Student: What stands out at this site on the target, a Clan AA aspartic protease from Planctomycetota?

Tutor: A glutamate on a helix, beside a hydrophobic patch and an open strand edge. Everything we say about binding comes from computed structures, not measurements.

Student: The binder is a nanobody, and both chains are numbered sequentially.

The target is: MNGVVDNGGRSLLEVLLRKTPTSDSVLVNVWVDTGFTGDLVLPKSLIDEFELQRSGSVDGVLADGSEIELSTYTCAIEWFGSVRKLEVIANDGEYPLLGVGMLLGLELRIDYRNQKLSLMPMAYEGI

The starting design is: DVQLQASGGGSVQAGGSLRLSCVASQNILNFYSAGWYRQVPGSQRERVALISRSWILLAGSVEGRFTISRDNAKNSIYLQMNNLKPEDSAVYYCRASGPGTYWGQGTQVTVSS

Predicted starting complex, target first:
């Protein structure tokens, strides 16, 4: 899976989201964020337009140490030949965030000189 | 006040192509999303395609056949419709969504078998 680094230094990857495995699709340009340990954060505007089902809430911690309650929503992602269900949270930013939860078991390579990014699974026979 | 001018509808045989255009009276970057809905008489409008700065939403029924794009310099949204089927026949409406929701006038698409 291949992506790009934009002129602002953001590591961007195109992914395909679905409401359910057989529903409408959303092509999403996600910002890869190795500082985020979760799976996926989506813009609230997308959650509303795609009509994702609310699944519950989680507690978040703001920069000042205060706690907030964040709603969670259910979607699916096409990921290396499989469809994977996710619980996602909303943000007010323009870009979705892809976190370490989606990167586990993969090699992430970011080439800032050539403005390219790649995600590679382990080799089939790798030990 | 936001005005949306849709064009490019017409009659075509099954398997053919059409390109719809929508021109906004203000900067399309002022909206959260913009795109196309369609309506058959006696039914509700259904979402066909939406575009935002970071995402593109397609209805499952048009995936692989329709492409949405935008030209920010021209304040325009486009829908390229390929491999058209009779069930794609409808009035197509441009929509922009932001603090409010705005609709253009419809353009008729008719696909004959």
């Amino acid at each position: 899976m291949n992506g790009v680094v934009d002129n602002g230094g953001r590591s961007l990857l195109e992914v395909l989201l679905r409401k359910t495995p057989t529903s409408d699709s959303v092509l999403v340009n996600v910002w890869v964020d190795t500082g985020f340990t979760g799976d996926l954060v989506l813009p609230k505007s997308l959650i509303d337009e795609f009509e994702l089902q609310r699944s519950g809430s989680v507690d978040g911690v703001l920069a000042d140490g205060s706690e907030i309650e964040l709603s969670t929503y259910t979607c699916a992602i096409e990921w290396f030949g499989s469809v994977r269900k996710l619980e996602v949270i909303a943000n007010d930013g323009e870009y979705p965030l892809l976190g370490v939860g989606m990167l586990l078991g993969l090699e992430l390579r970011i080439d800032y000189r050539n403005q390219k990014l790649s995600l590679m699974p382990m080799a089939y026979e790798g030990i | 006040d936001v005005q949306l001018q849709a064009s490019g509808g017409g009659s075509v045989q099954a398997g053919g192509s059409l390109r719809l255009s929508c021109v906004a009276s203000q900067n399309i970057l002022n909206f959260y999303s913009a795109g196309w809905y369609r309506q058959v008489p006696g039914s509700q409008r259904e979402r066909v395609a939406l575009i935002s700065r970071s995402w593109i939403l397609l209805a499952g029924s048009v995936e692989g056949r329709f492409t949405i794009s935008r030209d920010n310099a021209k304040n325009s949204i486009y829908l390229q419709m390929n491999n058209l089927k009779p069930e794609d026949s409808a009035v197509y409406y441009c929509r922009a969504s932001g603090p409010g929701t705005y609709w253009g006038q419809g353009t008729q698409v008719t696909v004959s078998s």

How do they meet?

Tutor: That glutamate, target E49, forms a salt bridge with binder R95. In the binder's CDR2, the backbones of S54, I56 and L58 pair with target N29, L27 and S25. Between them, W55 and L57 cover target V26, V28, L46 and F50.

Student: What happens with R53→I, W55→I and A59→I, all in CDR2?

Tutor: The mutant scores far below the start, with no reliable placement on the target. It gives up R53's salt bridge to target E94 and the tryptophan lying against V28, L46 and E49; A59 only grazed D24. Isoleucine may be too small to replace that ring, but the mutations aren't separated.

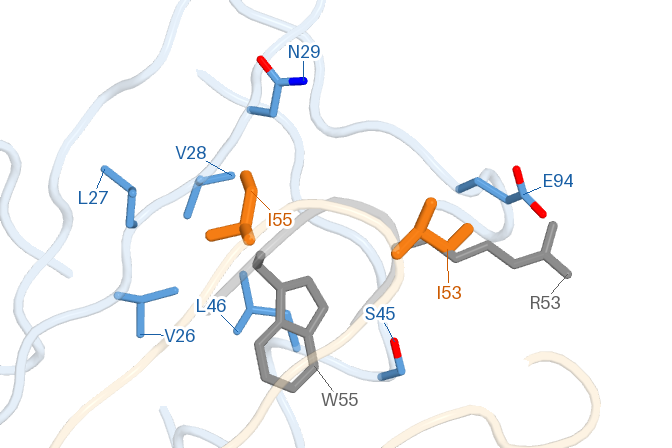
W55→I and R53→I overlaid on the earlier pose near target V28, L46 and E94, with old side chains gray, new ones orange and target residues blue. Dashes in these pictures mark polar contacts in a single prediction; some don't hold up in repeat predictions, and the text doesn't count them.

Student: And Y32→K in CDR1, S54→F in CDR2 and S97→R in CDR3?

Tutor: Predicted affinity is far higher, and this becomes the working design. F54 lies against target E94 and Y95, replacing serine's hydrogen bonds, while R97 turns a faint contact with E49 into a salt bridge. Position 32 has no lasting contact either way. The binder also repositions, losing its bridges to target D24 and E94. Added ring surface and complementary charge could both help.

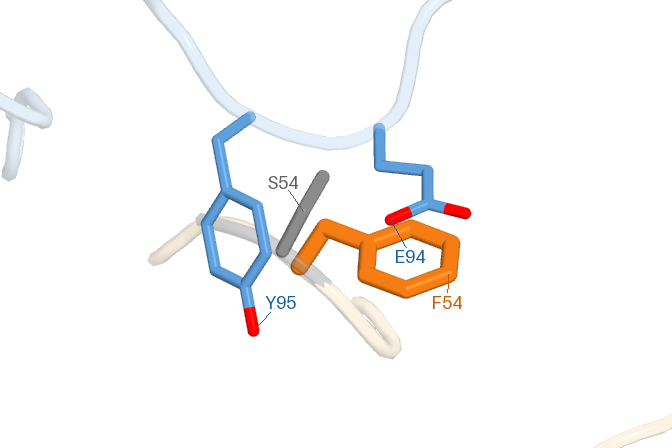
S54→F beside target E94 and Y95, with the old binder overlaid on the new pose.

Student: What about I56→V and L58→V?

Tutor: It scores about level, so the working design stays. Both positions keep their backbone hydrogen bonds, here to target N29 and L27, although 58 loses its side-chain contact with L27. Backbone pairing plausibly tolerates shorter side chains.

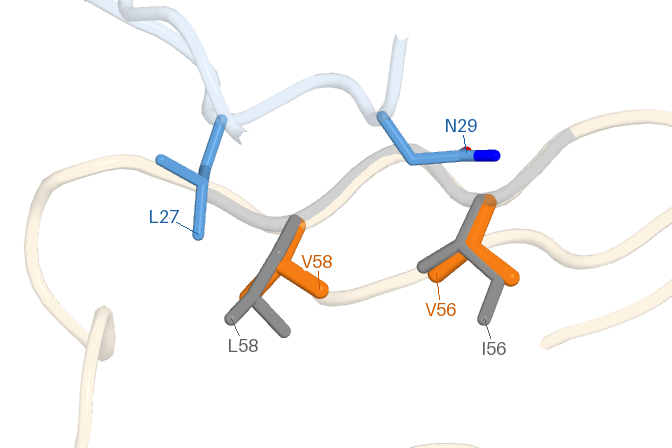
I56→V and L58→V beside target L27 and N29.

Student: R53→E, with T101→I in CDR3?

Tutor: This scores above the working design and replaces it. Neither position holds a steady target contact before or after, so direct contacts don't explain the gain. The binder settles differently: R47 regains its bridge to target D24, F54 pairs with N29 and reaches P96, and W55 leaves P43 and S45.

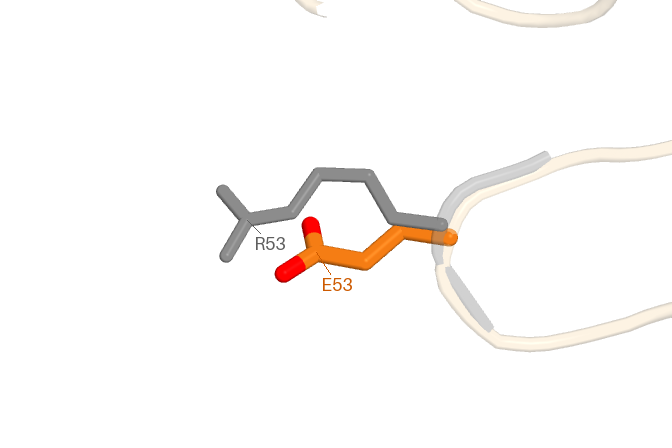
R53→E with the old binder overlaid on the new pose, and no target residue near enough to draw.

Student: L57→E and R97→F?

Tutor: Predicted affinity is far lower, and no dependable complex emerges. L57 covered target V26 and F50, an unwelcoming place for a charge, and phenylalanine cannot reproduce R97's salt bridge to E49. Either change could be responsible.

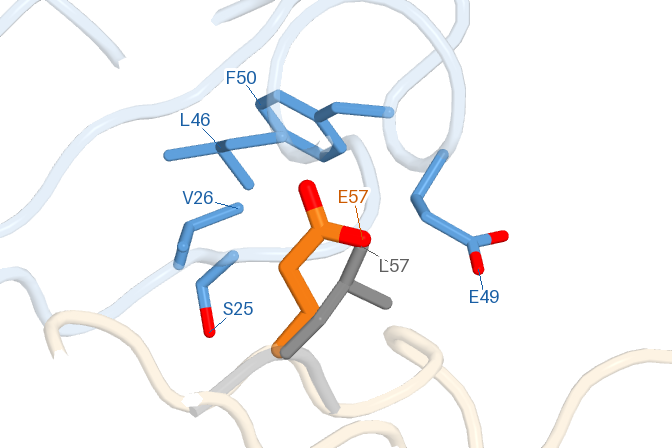
L57→E overlaid on the earlier pose near target V26, E49 and F50.

Student: How do W55→L and L57→H fare?

Tutor: Far below the working design, again without a trustworthy pose. W55 spanned target V26, V28, L46 and E49, with L57 alongside. A smaller residue at 55 and a more polar one at 57 probably leave that patch poorly covered.

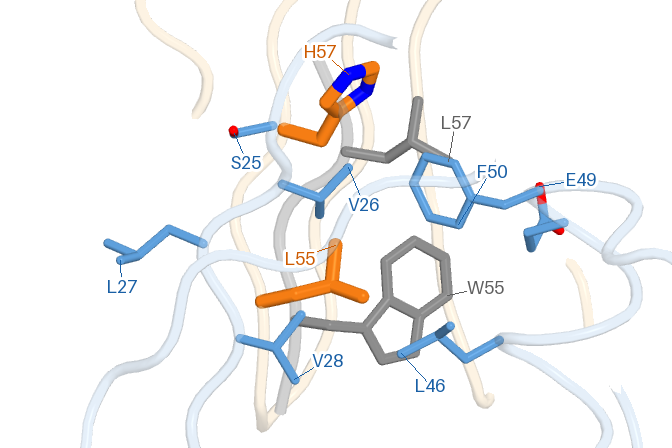
W55→L and L57→H near target V26, V28, L46 and F50.

Student: And L50→T with L58→I, at either end of CDR2?

Tutor: Predicted affinity drops a long way. T50 still touches target E49 and I58 keeps the backbone pairing with S25, but binder R47 loses its bridge to D24 and R97 fits less closely against E49. Threonine may fill leucine's space poorly, though these modest changes don't fully explain the drop.

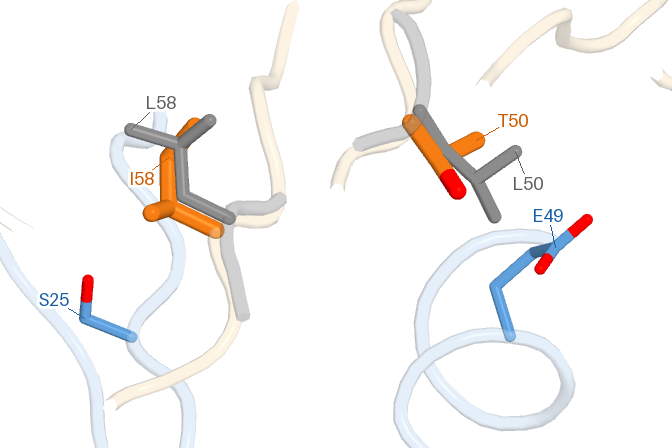
L58→I and L50→T beside target S25 and E49.

Student: What if L58→I comes with L57→R?

Tutor: That scores far below the working design too, and its placement is uncertain. Leucine 57 lay on target V26 and F50, while 58 paired with S25. Arginine's charge may suit that hydrophobic surface poorly, despite the acidic residues nearby.

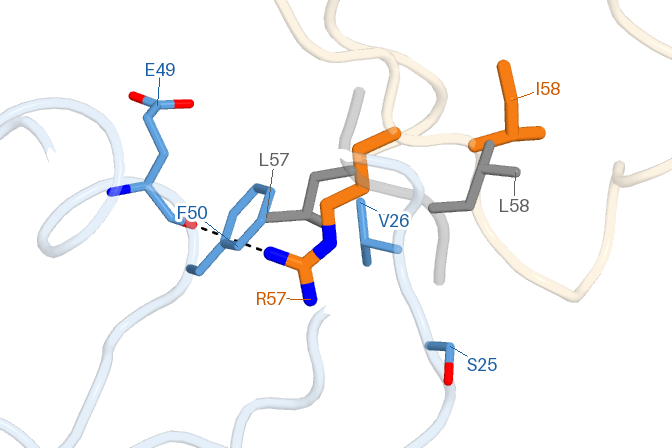
L57→R and L58→I near target S25, V26 and F50.

Student: W55→F, I56→M and L58→Q?

Tutor: Predicted affinity is much lower. F55 keeps target L46 but leaves V26, V28 and E49 for P43, S45 and P96. The strand pairing slips: M56 loses its bond to L27, and Q58 pairs there instead of with S25. Tryptophan may help hold that register, though it isn't changed alone.

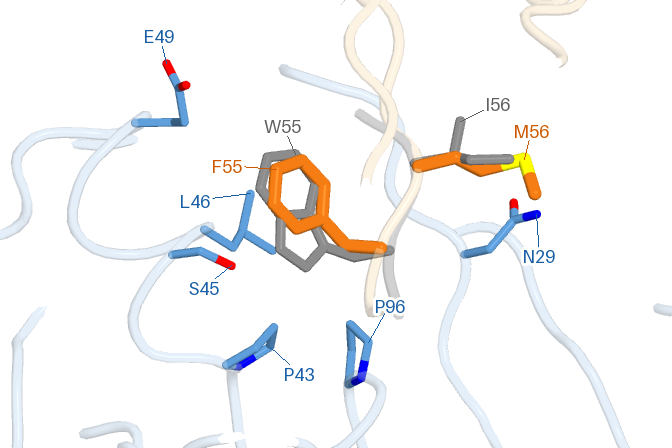
W55→F and I56→M near target N29, P43, S45 and L46, with the old binder overlaid on the new pose.

Student: L57→Y with L58→I?

Tutor: The mutant scores above the working design and takes its place. Y57 still covers target V26 and F50, and adds contact and a hydrogen bond with D24. Binder R47 and W55 now reach F50, although the R47 and E63 salt bridges go and I58 only brushes S25. Since the arginine mutant also carries I58, tyrosine is clearly preferred to arginine here, probably because its ring suits the patch and its hydroxyl the polar rim.

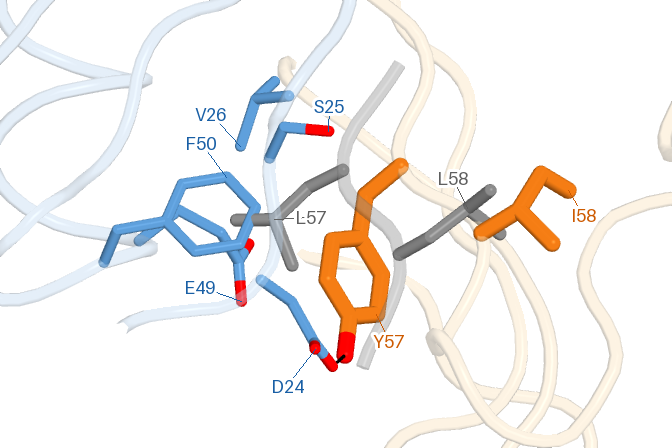
L57→Y and L58→I beside target D24, S25, V26 and F50.

Student: S33→L in CDR1, with F54→Y and R97→G?

Tutor: Predicted affinity is lower. Y54 keeps phenylalanine's contacts, but L33 loses serine's hydrogen bond to target E49, and G97 loses the salt bridge and all steady contact. Taking partners away from that glutamate is the likelier cost.

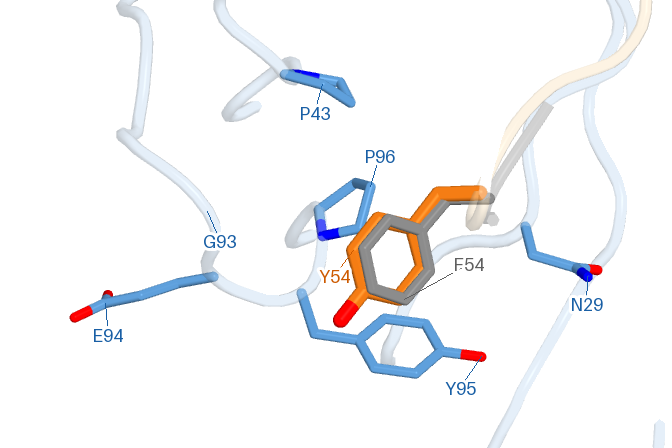
F54→Y beside target N29, E94, Y95 and P96.

Student: I58→T and R97→W?

Tutor: The score is essentially unchanged, and we keep the working design. T58 skims target S25 as isoleucine did. W97 gives up the salt bridge but rests against D48 and E49, so broad contact may substitute for charge here.

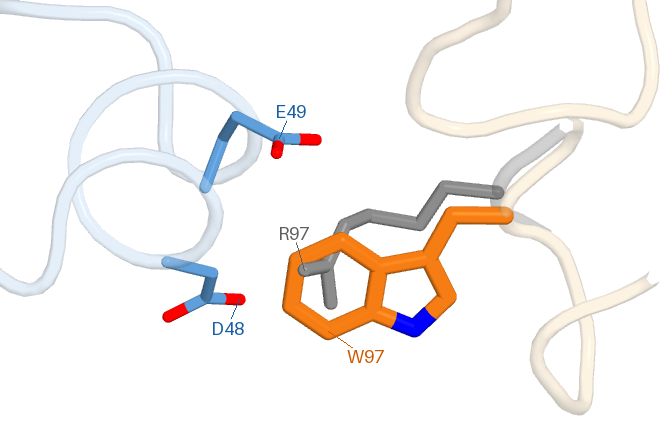
R97→W beside target D48 and E49.

Student: L50→Y, F54→L and, in CDR3, R95→I?

Tutor: This falls far below the working design, with no convincing bound arrangement. Isoleucine cannot supply R95's salt bridge to target E49, tyrosine may crowd the spot where L50 met that glutamate, and the ring against E94, Y95 and P96 is gone. We can't apportion the loss.

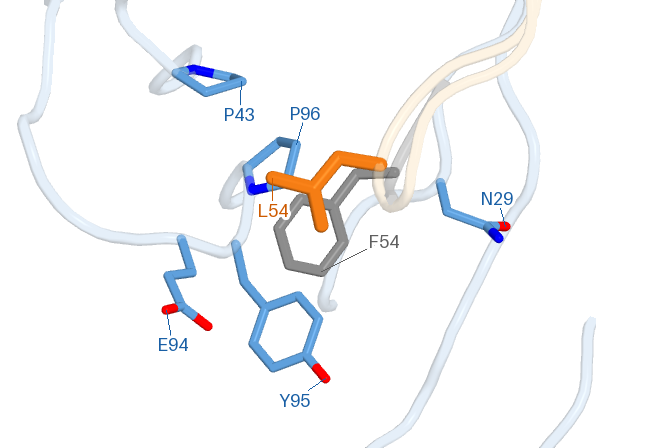
F54→L near target N29, E94, Y95 and P96.

Student: S33→P and I56→L?

Tutor: Predicted affinity holds about steady, and neither is carried forward. P33 trades a hydrogen bond to target E49 for close contact, so that bond seems dispensable. L56 preserves the backbone pairing with L27 and also leans against it.

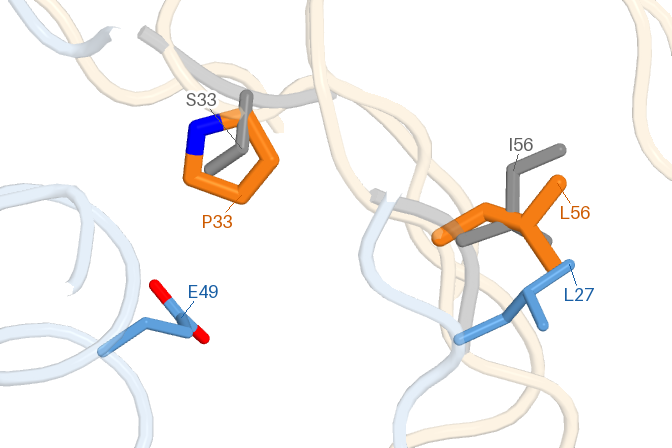
I56→L and S33→P beside target L27 and E49.

Student: F54→V and I56→M?

Tutor: Roughly a tie, leaving the working design in place. V54 loses target E94 but keeps Y95, P96 and the backbone bond to N29, while M56 still pairs with L27. A ring at 54 therefore seems optional in this setting.

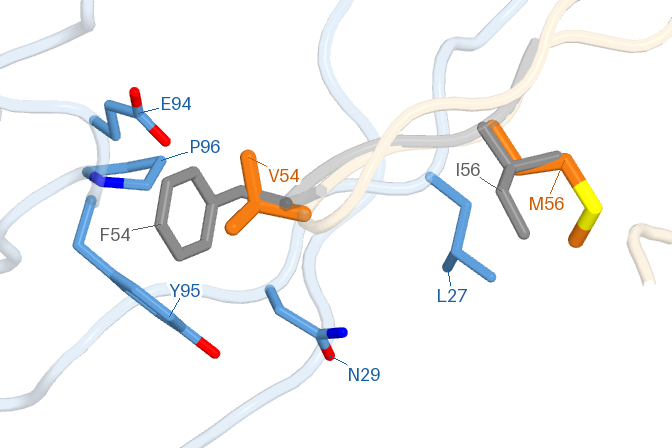
F54→V and I56→M near target L27, N29, Y95 and P96.

Student: F54→N, Y57→H and R95→Y?

Tutor: It scores below the working design. N54 keeps the same partners valine did. H57 still covers target V26 and F50, but loses D24 and bonds to the S25 backbone instead. Y95 on the binder meets E49 with a hydrogen bond in place of a salt bridge. Several small compromises may add up.

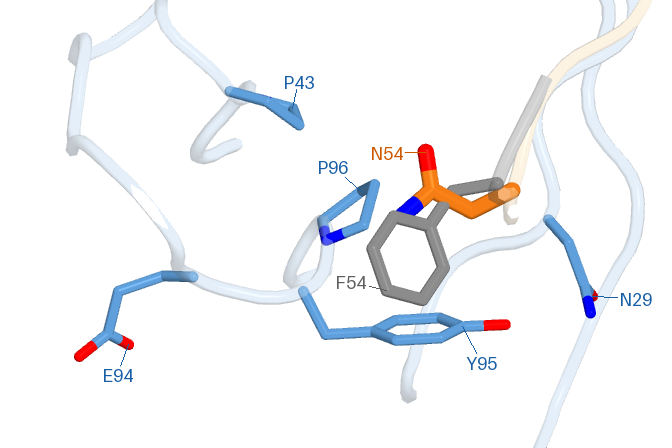
F54→N beside target N29, Y95 and P96.

Student: L50→E, E53→D and Y57→F?

Tutor: Predicted affinity is far lower. E50 puts a negative charge next to target E49, and binder S33 loses its hydrogen bond there. F57 lacks the hydroxyl that bonded to D24 and also leaves V26, while position 53 remains out of contact. Repulsion is a likely contributor, though it isn't isolated.

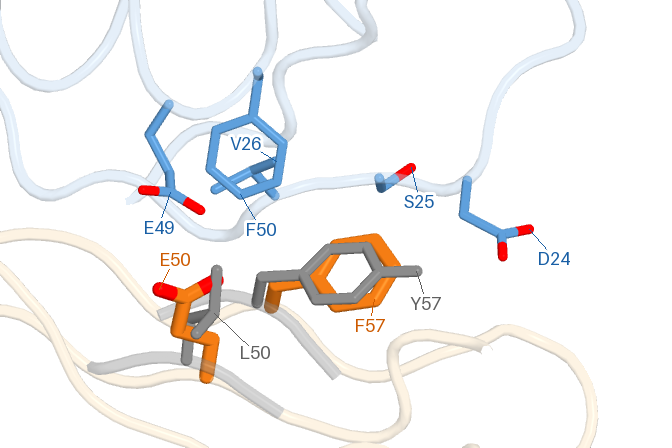
Y57→F and L50→E near target D24, V26, E49 and F50.

Student: I56→V and R95→H?

Tutor: The two designs score about the same, so nothing is adopted. V56 keeps the backbone bond to target L27. H95 hydrogen-bonds to E49 in place of the salt bridge, and binder R97 gains contact with D48 as W55 loses E49. A polar partner at 95 may suffice while R97 supplies the charge.

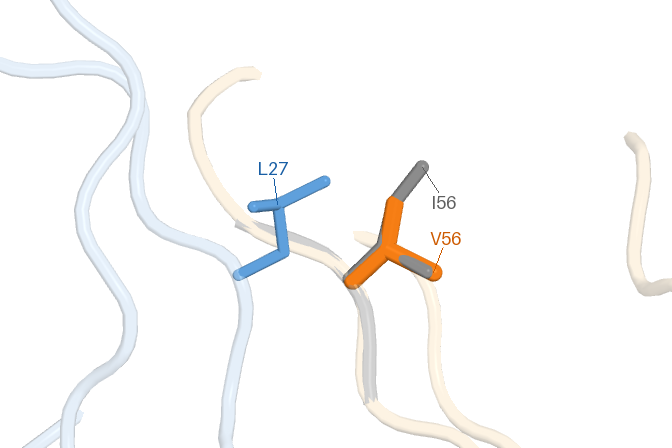
I56→V beside target L27.

Student: Which design is best overall?

Tutor: The one that adds L57→Y and L58→I to Y32→K, S54→F, S97→R, R53→E and T101→I. It scores far above the start, and its interface is predicted with confidence.

Its sequence is: DVQLQASGGGSVQAGGSLRLSCVASQNILNFKSAGWYRQVPGSQRERVALISEFWIYIAGSVEGRFTISRDNAKNSIYLQMNNLKPEDSAVYYCRARGPGIYWGQGTQVTVSS

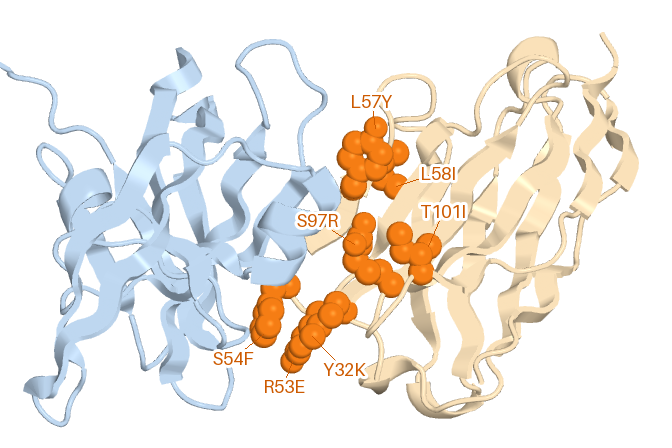
The whole final complex, with the target pale blue, the binder pale orange and side chains that differ from the start as orange spheres.

Student: So what does this target want from a binder?

Tutor: The predictions favor a CDR2 that pairs along the target's strand edge and covers the neighboring hydrophobic patch. That means tryptophan at binder position 55, over target V26, V28, L46 and F50, and tyrosine at 57, reaching D24. Position 56 works mainly through its backbone and accepts several aliphatic side chains, while 54 takes phenylalanine or valine against target Y95 and P96.

Around target E49, they favor leucine at binder position 50, arginine or histidine at 95, and arginine or tryptophan at 97. Although these changes only appear in combination with others, the predictions argue against shrinking W55, putting a charge at 57, replacing L50, especially with an acid, or stripping E49 of its partners at 95 and 97.